Target, the cytochrome c oxidase copper chaperone of Saccharomyces cerevisiae: TETDKKQEQENHAECEDKPKPCCVCKPEKEERDTCILFNGQDSEKCKEFIEKYKECMKGYGFEVPSAN

Starting nanobody (numbered sequentially along the chain): EVQLVESGGGLVQPGGSLTLSCAASGFTVANKALAWYRQAPGKKRELVAGIRSDNDIDYMDSVKGRFTISRDNAKNSVYLQMNSLRAEDTAVYYCATPGYYRRGDYDGDPAFILWGQGTLVTVSS

This is the structural model for those sequences.
């Protein structure tokens, strides 16, 4: 009974300390998504926006997979 | 299953009208950017109309005043009303959205466009 208090606290704290991927970098994602929708997924015009979103997410500890 | 399904294509005479529908499954169209593209035989796929997450709308110049894009959140669908059709509007029309709503398989959405299967519009005498 007493042996499990630390583990529950650590799991709860980790969940609260990390923002969810859907909730961060929204402006960067919107710029990327708008660019790829209007110019195509592989457009050179969108490379900077794709990287900007990836870098923003990396700052929160999240990885964005490659489309391919 | 996440998908887009286009419908409403067909054969129509010049000057006629068609309404294309794009039904979304596995995600909601509310507050999403969506677009209609078209591809004529032997040509590159081109943007026709887009509706942004905030409902701001863009049209390619050749369709302004003739085509109208709209969103119906209750039916989870996007439409393209095509009026005053011309022979050069003949193409396969595709619905598209950037990325797609995920159910937690990875951290963020890839730089990916989800495409429908397309619906053929033929404008001919």
């Amino acid at each position: 009974t007493e042996t499990d208090k630390k583990q529950e606290q650590e799991n709860h704290a980790e969940c609260e300390d990390k923002p969810k991927p859907c909730c961060v970098c929204k402006p960067e994602k919107e710029e990327r998504d708008t660019c790829i929708l209007f110019n195509g997924q592989d457009s050179e015009k969108c490379k900077e926006f794709i990287e900007k979103y990836k870098e923003c997410m990396k700052g929160y500890g999240f990885e964005v997979p490659s489309a391919n | 299953e996440v998908q887009l399904v286009e419908s409403g294509g067909g054969l129509v005479q010049p000057g006629g009208s068609l309404t294309l529908s794009c039904a979304a499954s596995g995600f909601t169209v509310a507050n999403k950017a969506l677009a209609w593209y078209r591809q004529a035989p032997g040509k590159k796929r081109e943007l026709v109309a887009g509706i942004r997450s905030d409902n701001d709308i863009d049209y390619m110049d050749s369709v302004k005043g003739r085509f109208t894009i709209s969103r119906d959140n209750a039916k989870n669908s996007v439409y393209l009303q095509m009026n005053s059709l011309r022979a050069e509007d003949t193409a396969v029309y595709y619905c598209a959205t950037p990325g797609y709503y995920r159910r937690g398989d990875y951290d963020g959405d890839p730089a990916f466009i989800l495409w429908g299967q397309g619906t053929l519009v033929t404008v001919s005498s």

Every structure and binding outcome here comes from prediction, and none from measurement.

## Variant 1: D105P and Y106D

The D105P and Y106D pair, in the binder's CDR3 loop, is predicted to enhance affinity over the starting design and becomes the running best. Asp105 has no stable partner, whereas Pro105 grazes target Pro21. Position 106 moves from target Pro65 to Phe62. Nearby, binder Asp107 gives up its hydrogen bond to target Glu63, while the backbones of binder Gly108 and Asp109 gain hydrogen bonds to the target's Glu63 backbone and Tyr53, respectively. The loop may be settling into a better alignment, though neither swap can be credited alone.

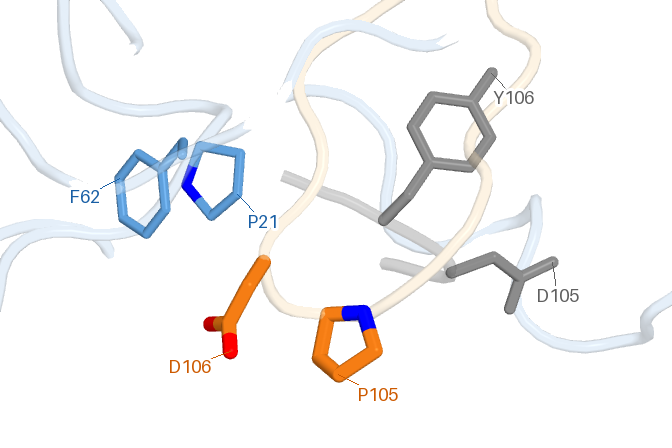
D105P and Y106D beside target Pro21 and Phe62, with the old binder laid onto the new pose (old side chains gray, new ones orange, target residues blue). The close-ups each come from a single predicted structure, whose polar contacts are dashed; the text counts only contacts that most of the models share.

## Variant 2: R102Y and F112Y

The R102Y and F112Y variant is predicted to bind about as well as the running best and is not kept. Both CDR3 positions are peripheral. Position 102 trades faint contact with target Pro21 and Cys22 for equally faint contact with Lys5 and Gln7. Binder Tyr112 rests more firmly on target Ala67, but binder Asp106 leaves target Phe62, so small gains and losses may cancel.

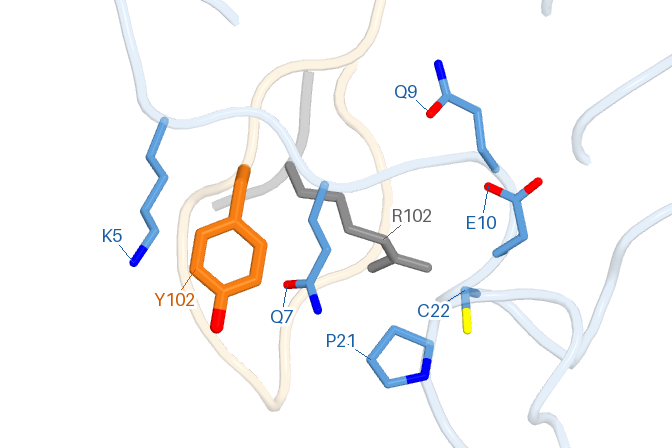
R102Y with target Lys5, Gln7, Pro21 and Cys22.

## Variant 3: D106M and G108V

D106M and G108V, both in CDR3, give what is expected to be a poorer binder than the running best, and are dropped. Met106 lies against target Phe62, as aspartate does. Val108 gains hydrophobic contact with target Pro21, Met57, Val64 and Pro65, but lacks glycine's backbone hydrogen bond to target Glu63. The binder shifts, and its backbone bonds from Asp109 to target Tyr53 and from Pro110 to target Arg32 disappear. The added packing apparently fails to repay these losses.

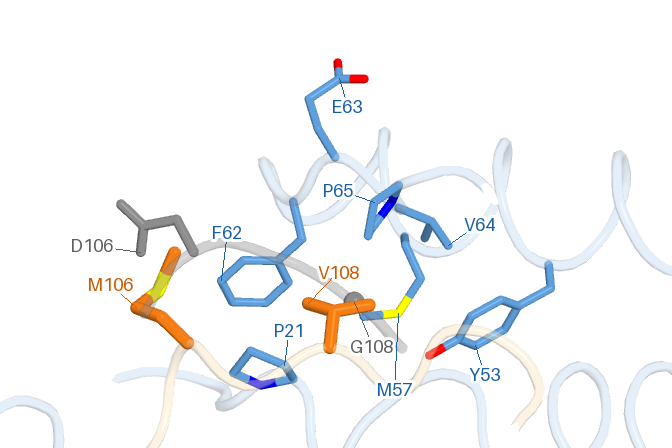
G108V and D106M among target Pro21, Met57 and Phe62 through Pro65.

## Variant 4: R102Y and P110E

The modeled complex suggests that R102Y and P110E in CDR3 loosen binding, so the running best stands. Tyr102 finds no lasting partner. Binder Pro110 sits on target Pro65 and Ala67 and bonds through its backbone to Arg32, whereas Glu110 lies against target Ser66 and Ala67, bonding to the latter's backbone. Binder Asp109 also loses its packing on target Lys29 and its bond to Tyr53. A flexible, charged side chain may suit this largely nonpolar spot poorly.

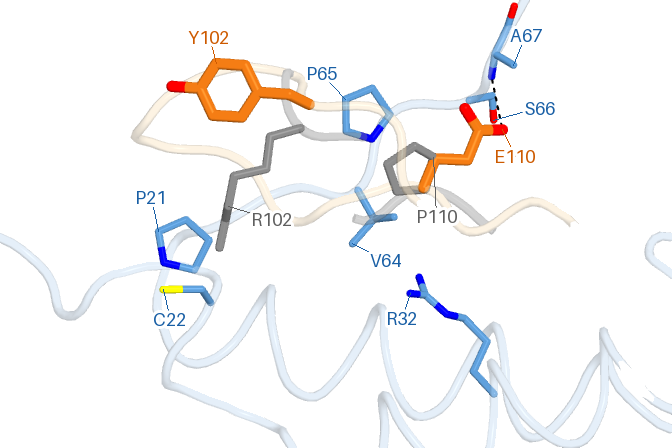
P110E and R102Y with target Pro21, Arg32, Pro65, Ser66 and Ala67.

## Variant 5: D107S and D109P

Together, the CDR3 swaps D107S and D109P are computed to be affinity-neutral and are not carried forward. Ser107 replaces packing on target Pro65 with a hydrogen bond to Glu63. Pro109 gives up aspartate's salt bridge to target Lys29 and backbone bond to Tyr53, yet still touches Lys29 and bonds to Arg32. That salt bridge appears dispensable, although new ones elsewhere, such as binder Lys32 with target Glu10, may compensate.

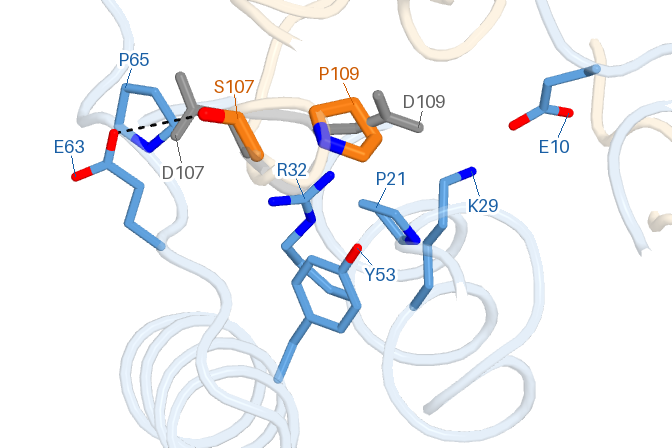
D109P and D107S with target Lys29, Arg32, Tyr53, Glu63 and Pro65.

## Variant 6: D107S and F112Y

The D107S and F112Y variant is expected to bind about as tightly as the running best, which stays in place. Within CDR3, Ser107 only brushes target Pro65, on which aspartate rests. Tyr112 carries a hydroxyl that phenylalanine lacks and gains a hydrogen bond to target Asp4. Each swap has now appeared in two neutral pairs, suggesting that these positions tolerate modest changes.

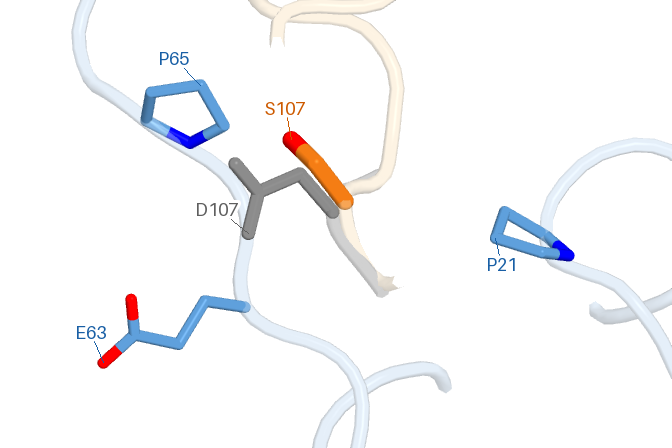
D107S near target Pro21, Glu63 and Pro65.

## Variant 7: D107S and G108P

D107S and G108P in CDR3 leave predicted binding on par with the running best, and neither is retained. Ser107 again makes only glancing contact. Pro108 spreads over target Pro21, Met57 and Glu63 through Pro65, at the cost of glycine's backbone bond to Glu63. The binder also loses backbone bonds to target Tyr53 and Gln41. As with valine, filling this space seems to exchange hydrogen bonding for packing without a net benefit.

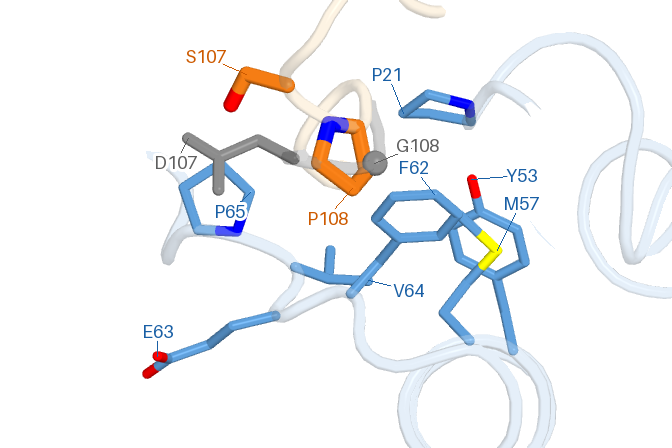
G108P and D107S with target Pro21, Met57, Glu63, Val64 and Pro65.

## Variant 8: R103Y and D109P

Modeling suggests that R103Y and D109P tighten binding slightly, and this CDR3 pair joins the running best. Tyr103 lies on target Pro65, as arginine does. Pro109 keeps the contact with target Lys29 and the backbone bond to Arg32, but loses the salt bridge and the Tyr53 bond. Binder Ala35 gains contact with target Phe38, while binder Pro110 loses its bond to target Arg32. These contacts do not clearly explain the gain. An aromatic ring against proline, or a stiffer loop, could contribute.

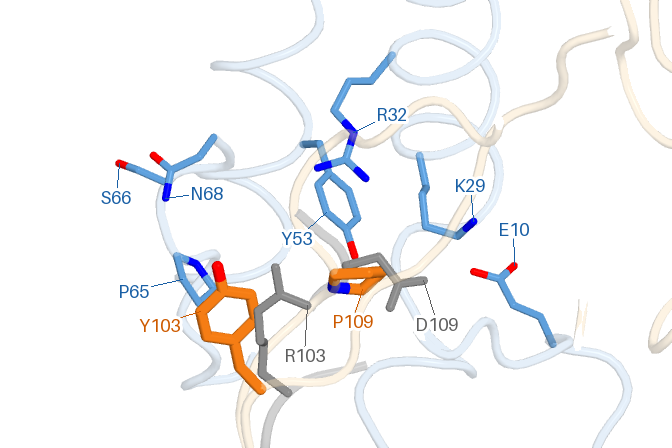
D109P and R103Y with target Lys29, Arg32, Tyr53 and Pro65.

## Variant 9: G99S and P109D

The CDR3 pair G99S and P109D is predicted to reduce affinity and is discarded. Ser99 loses glycine's light touch on target Gln7. Asp109 recovers the salt bridge to target Lys29 and the backbone bond to Tyr53, but binder Ala35 and Arg52 both come off target Phe38, and Arg52 also leaves target Thr34. The restored charge pair seems worth less than this helix packing, although either swap could cause the loss.

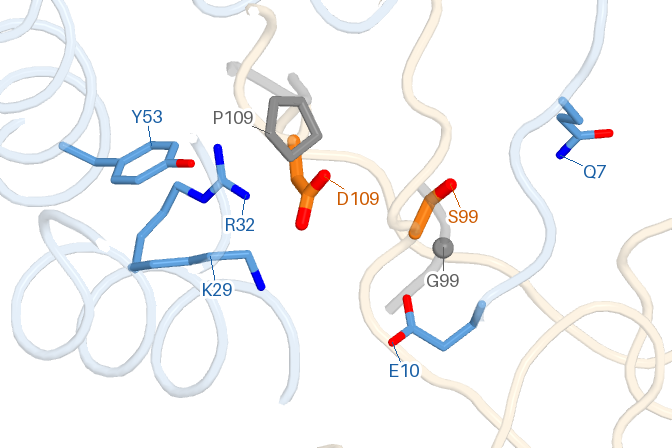
P109D and G99S with target Gln7, Lys29, Arg32 and Tyr53.

## Variant 10: Y100R and P110D

The Y100R and P110D variant is modeled to bind worse than the running best and is set aside. In CDR3, Tyr100 leans on target Gln7 and Lys29, and Pro110 on target Pro65. Neither charged replacement holds a steady contact. The binder moves, and its Gly108 loses the backbone bond to target Glu63. The two rings probably provide packing surfaces that arginine and aspartate do not reproduce.

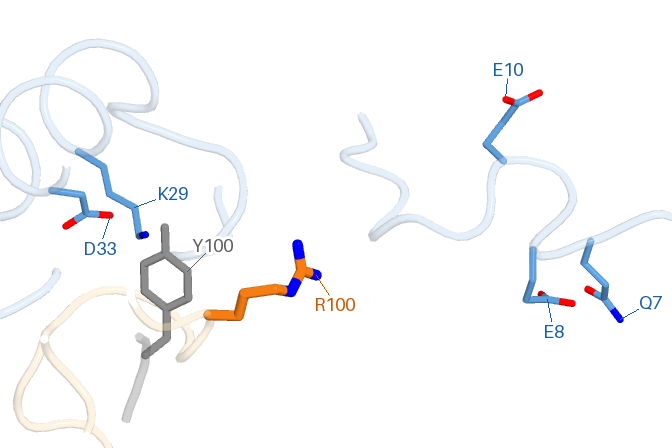
Y100R with target Gln7, Lys29 and Asp33.

## Variant 11: G99K and P105M

With G99K and P105M in CDR3, the nanobody is predicted to be a poorer binder, leaving the running best unchanged. Lys99 has no stable partner, and Met105 grazes target Lys6 where proline grazes Pro21. The binder repositions, and its residues 106 to 108 lose their contacts with target Phe62, Glu63 and Pro65. Since Gly99 and Pro105 hardly touch the target, their value may lie in shaping the loop.

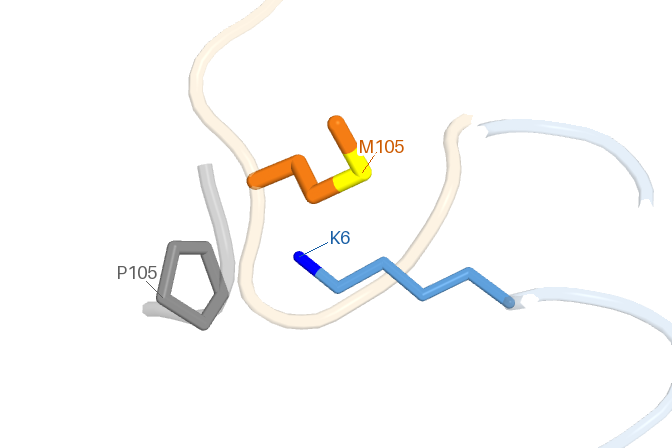
P105M near target Lys6, with the old binder laid onto the new pose.

## Variant 12: D58F and A96V

The prediction for D58F in CDR2 and A96V at the base of CDR3 is much looser binding, and both are dropped. In the running best, Asp58 and Ala96 only skim target Phe38 and Leu37, respectively. The variant yields no reliable bound structure, so contacts cannot explain the result. Larger side chains might crowd the target helix or disturb the nanobody itself.

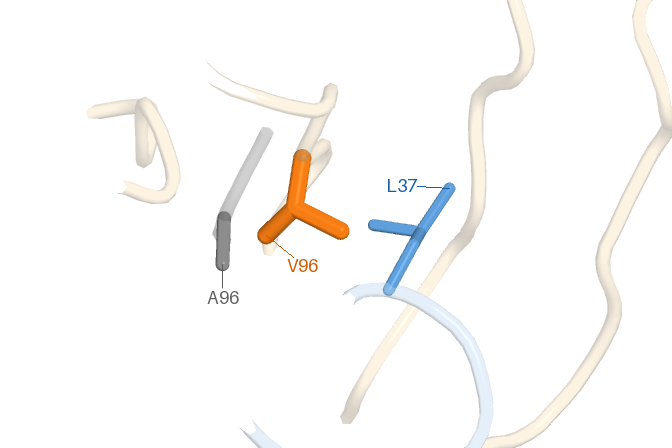
A96V beside target Leu37.

## Variant 13: A33M and A111Y

A33M in CDR1 with A111Y in CDR3 is computed to reduce affinity sharply and is not kept. Binder Ala33 lightly touches target Thr34 and Leu37, while binder Ala111 fits against target Arg32 and Ile36 and bonds through its backbone to Gln41. The variant cannot be placed on the target with confidence. Lack of room for the bulkier side chains is a plausible cause, but which swap matters is unresolved.

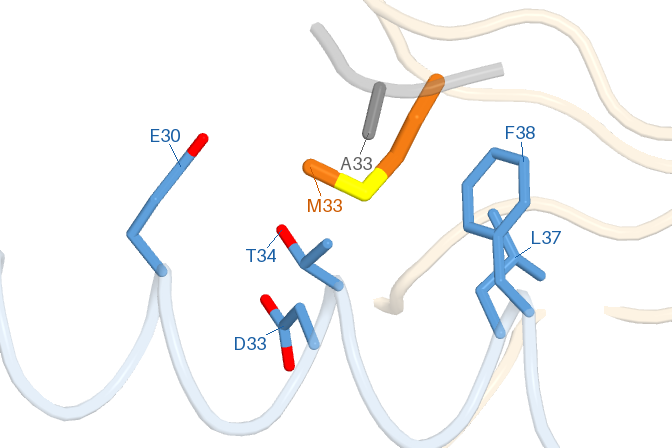
A33M with target Asp33, Thr34, Leu37 and Phe38.

## Variant 14: R102H and L114T

The R102H and L114T variant is expected to bind worse, and the running best holds. His102 removes a like-charge approach between binder Arg102 and target Lys6 but makes no lasting contact. Position 114, also in CDR3, has no steady partner before or after. Nevertheless, the binder shifts, losing contacts with target Phe38, Phe62 and Pro65. The swapped residues' own contacts do not account for this, so the effect may be indirect.

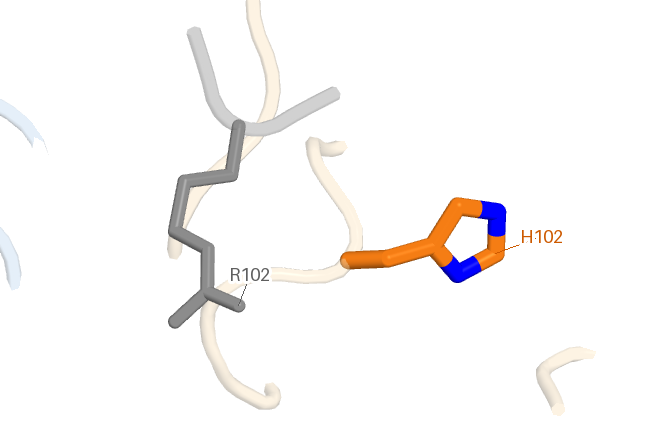
R102H with the old binder laid onto the new pose and no target residue near enough to draw.

## Variant 15: N31D and P98I

N31D in CDR1 and P98I in CDR3 make a better predicted binder, which becomes the running best. Position 31 has no stable target contact in either form. Ile98 loses proline's backbone bond to target Gln7, but keeps the packing on Asp33 and Leu37 and extends it to Ile36. Binder Tyr100 and Ile113 also gain contact with target Asp33 and Gly40, respectively. A branched hydrophobic side chain plausibly suits this helix face, although its effect is not separated from that of N31D.

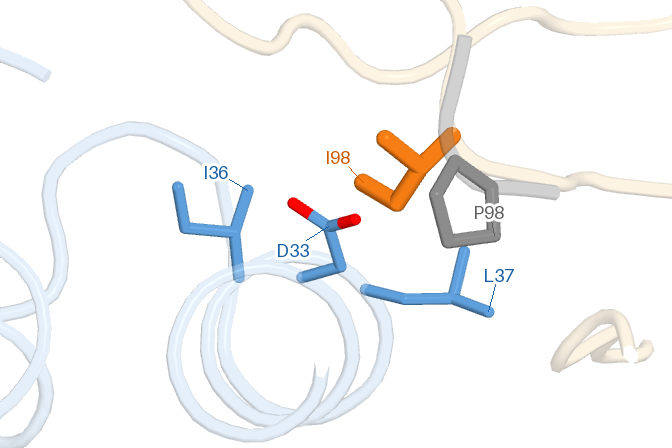
P98I against target Asp33, Ile36 and Leu37.

## Variant 16: A33P and P110V

The modeled complex suggests that A33P in CDR1 and P110V in CDR3 tighten binding slightly, and both enter the running best. Binder Pro33 rests on target Asp33 and Leu37, where alanine only skims the helix. Val110 keeps the contact with target Pro65 and exchanges Ser66 for Ala67. Compact nonpolar side chains appear to fit both sites, though binder Ala35 leaves target Phe38 and binder Asp107 leaves target Pro65, perhaps limiting the gain.

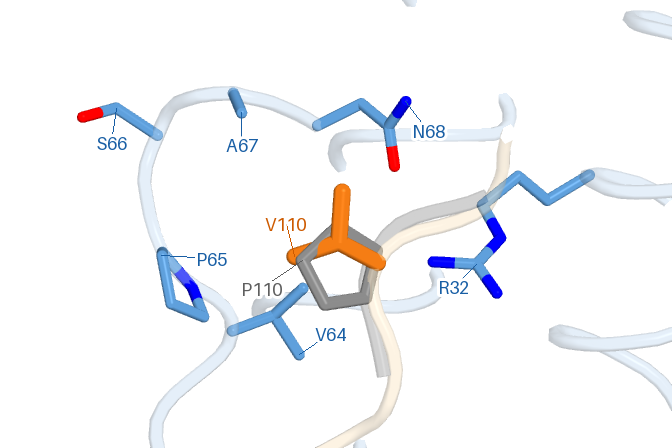
P110V with target Pro65, Ser66 and Ala67.

## Variant 17: A35F and V110S

A35F in CDR1 with V110S in CDR3 is predicted to lower affinity greatly and is discarded. Phe35 reaches target Phe38 as well as Leu37, but Ser110 loses valine's packing on target Pro65 and Ala67. The binder shifts, taking its Arg52 off target Thr34 and Phe38 and its Pro33 off target Asp33. The large ring may wedge the helix away, while the small polar serine may leave CDR3 poorly anchored.

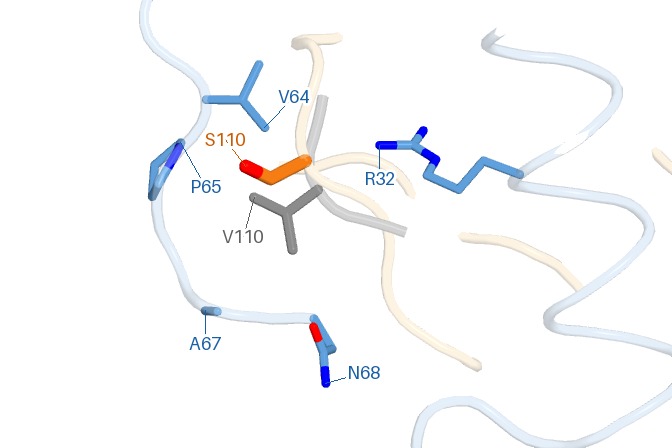
V110S with target Arg32, Val64, Pro65 and Ala67.

## Variant 18: I98N and P105Y

The I98N and P105Y variant, altered only in CDR3, is computed to bind far worse than the running best and is not retained. Asn98 still touches target Asp33 and bonds to its backbone, but abandons Ile36 and Leu37. Tyr105 gains packing on target Pro21 and Phe62, while binder Gly108 loses its bond to target Glu63. Lost hydrophobic contact at position 98 is a likely cause, and removing Pro105 may also unsettle the loop.

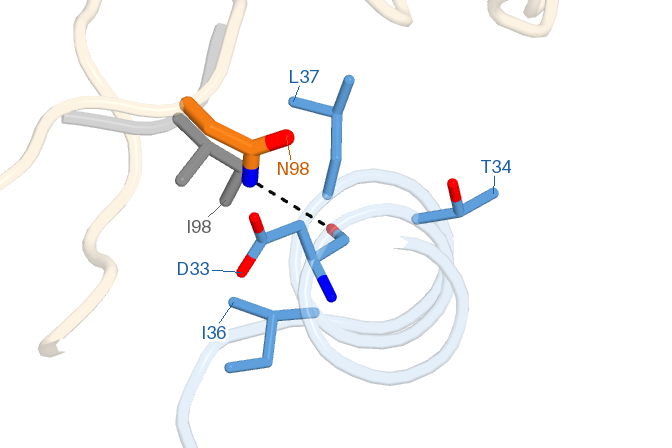
I98N with target Asp33, Thr34, Ile36 and Leu37.

## Final design

The best design overall is variant 16, which carries N31D, A33P, P98I, R103Y, D105P, Y106D, D109P and P110V. It is predicted to bind far better than the starting nanobody, and its interface is modeled with confidence.

Final sequence: EVQLVESGGGLVQPGGSLTLSCAASGFTVADKPLAWYRQAPGKKRELVAGIRSDNDIDYMDSVKGRFTISRDNAKNSVYLQMNSLRAEDTAVYYCATIGYYRYGPDDGPVAFILWGQGTLVTVSS

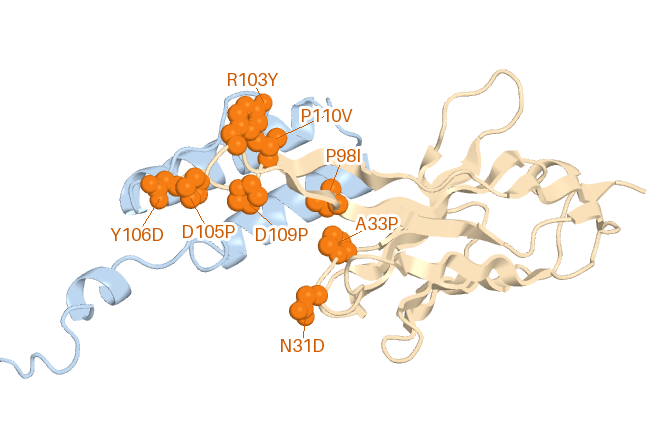
The final complex, with the target pale blue, the binder pale orange and side chains that differ from the start as orange spheres.

## What the predictions favor

The predictions favor close, largely hydrophobic coverage of the target helix from Asp33 to Phe38. Binder Pro33, Ala35, Ile98 and Ile113 surround target Leu37, whose backbone accepts a hydrogen bond from binder Tyr37. Binder Leu47 and Arg52 cover target Phe38, and binder Tyr100 lies on target Lys29 and bonds to Asp33.

Further along CDR3, backbone geometry appears to matter more than charge. Binder Gly108, Pro109, Ala111 and Ile113 supply backbone bonds to target Glu63, Arg32, Gln41 and Asn68. Target Pro65 is covered by binder Tyr103 and a compact nonpolar residue at position 110.

Because the swaps come in pairs, individual preferences remain inferences. The predictions favor keeping the binder's Gly99, Pro105 and Gly108, and avoiding polar or charged side chains at 98 and 110 and large ones at 33, 35 and 111. They also disfavor enlarging 58 and 96 together, or adding salt bridges at the expense of packing on the target helix.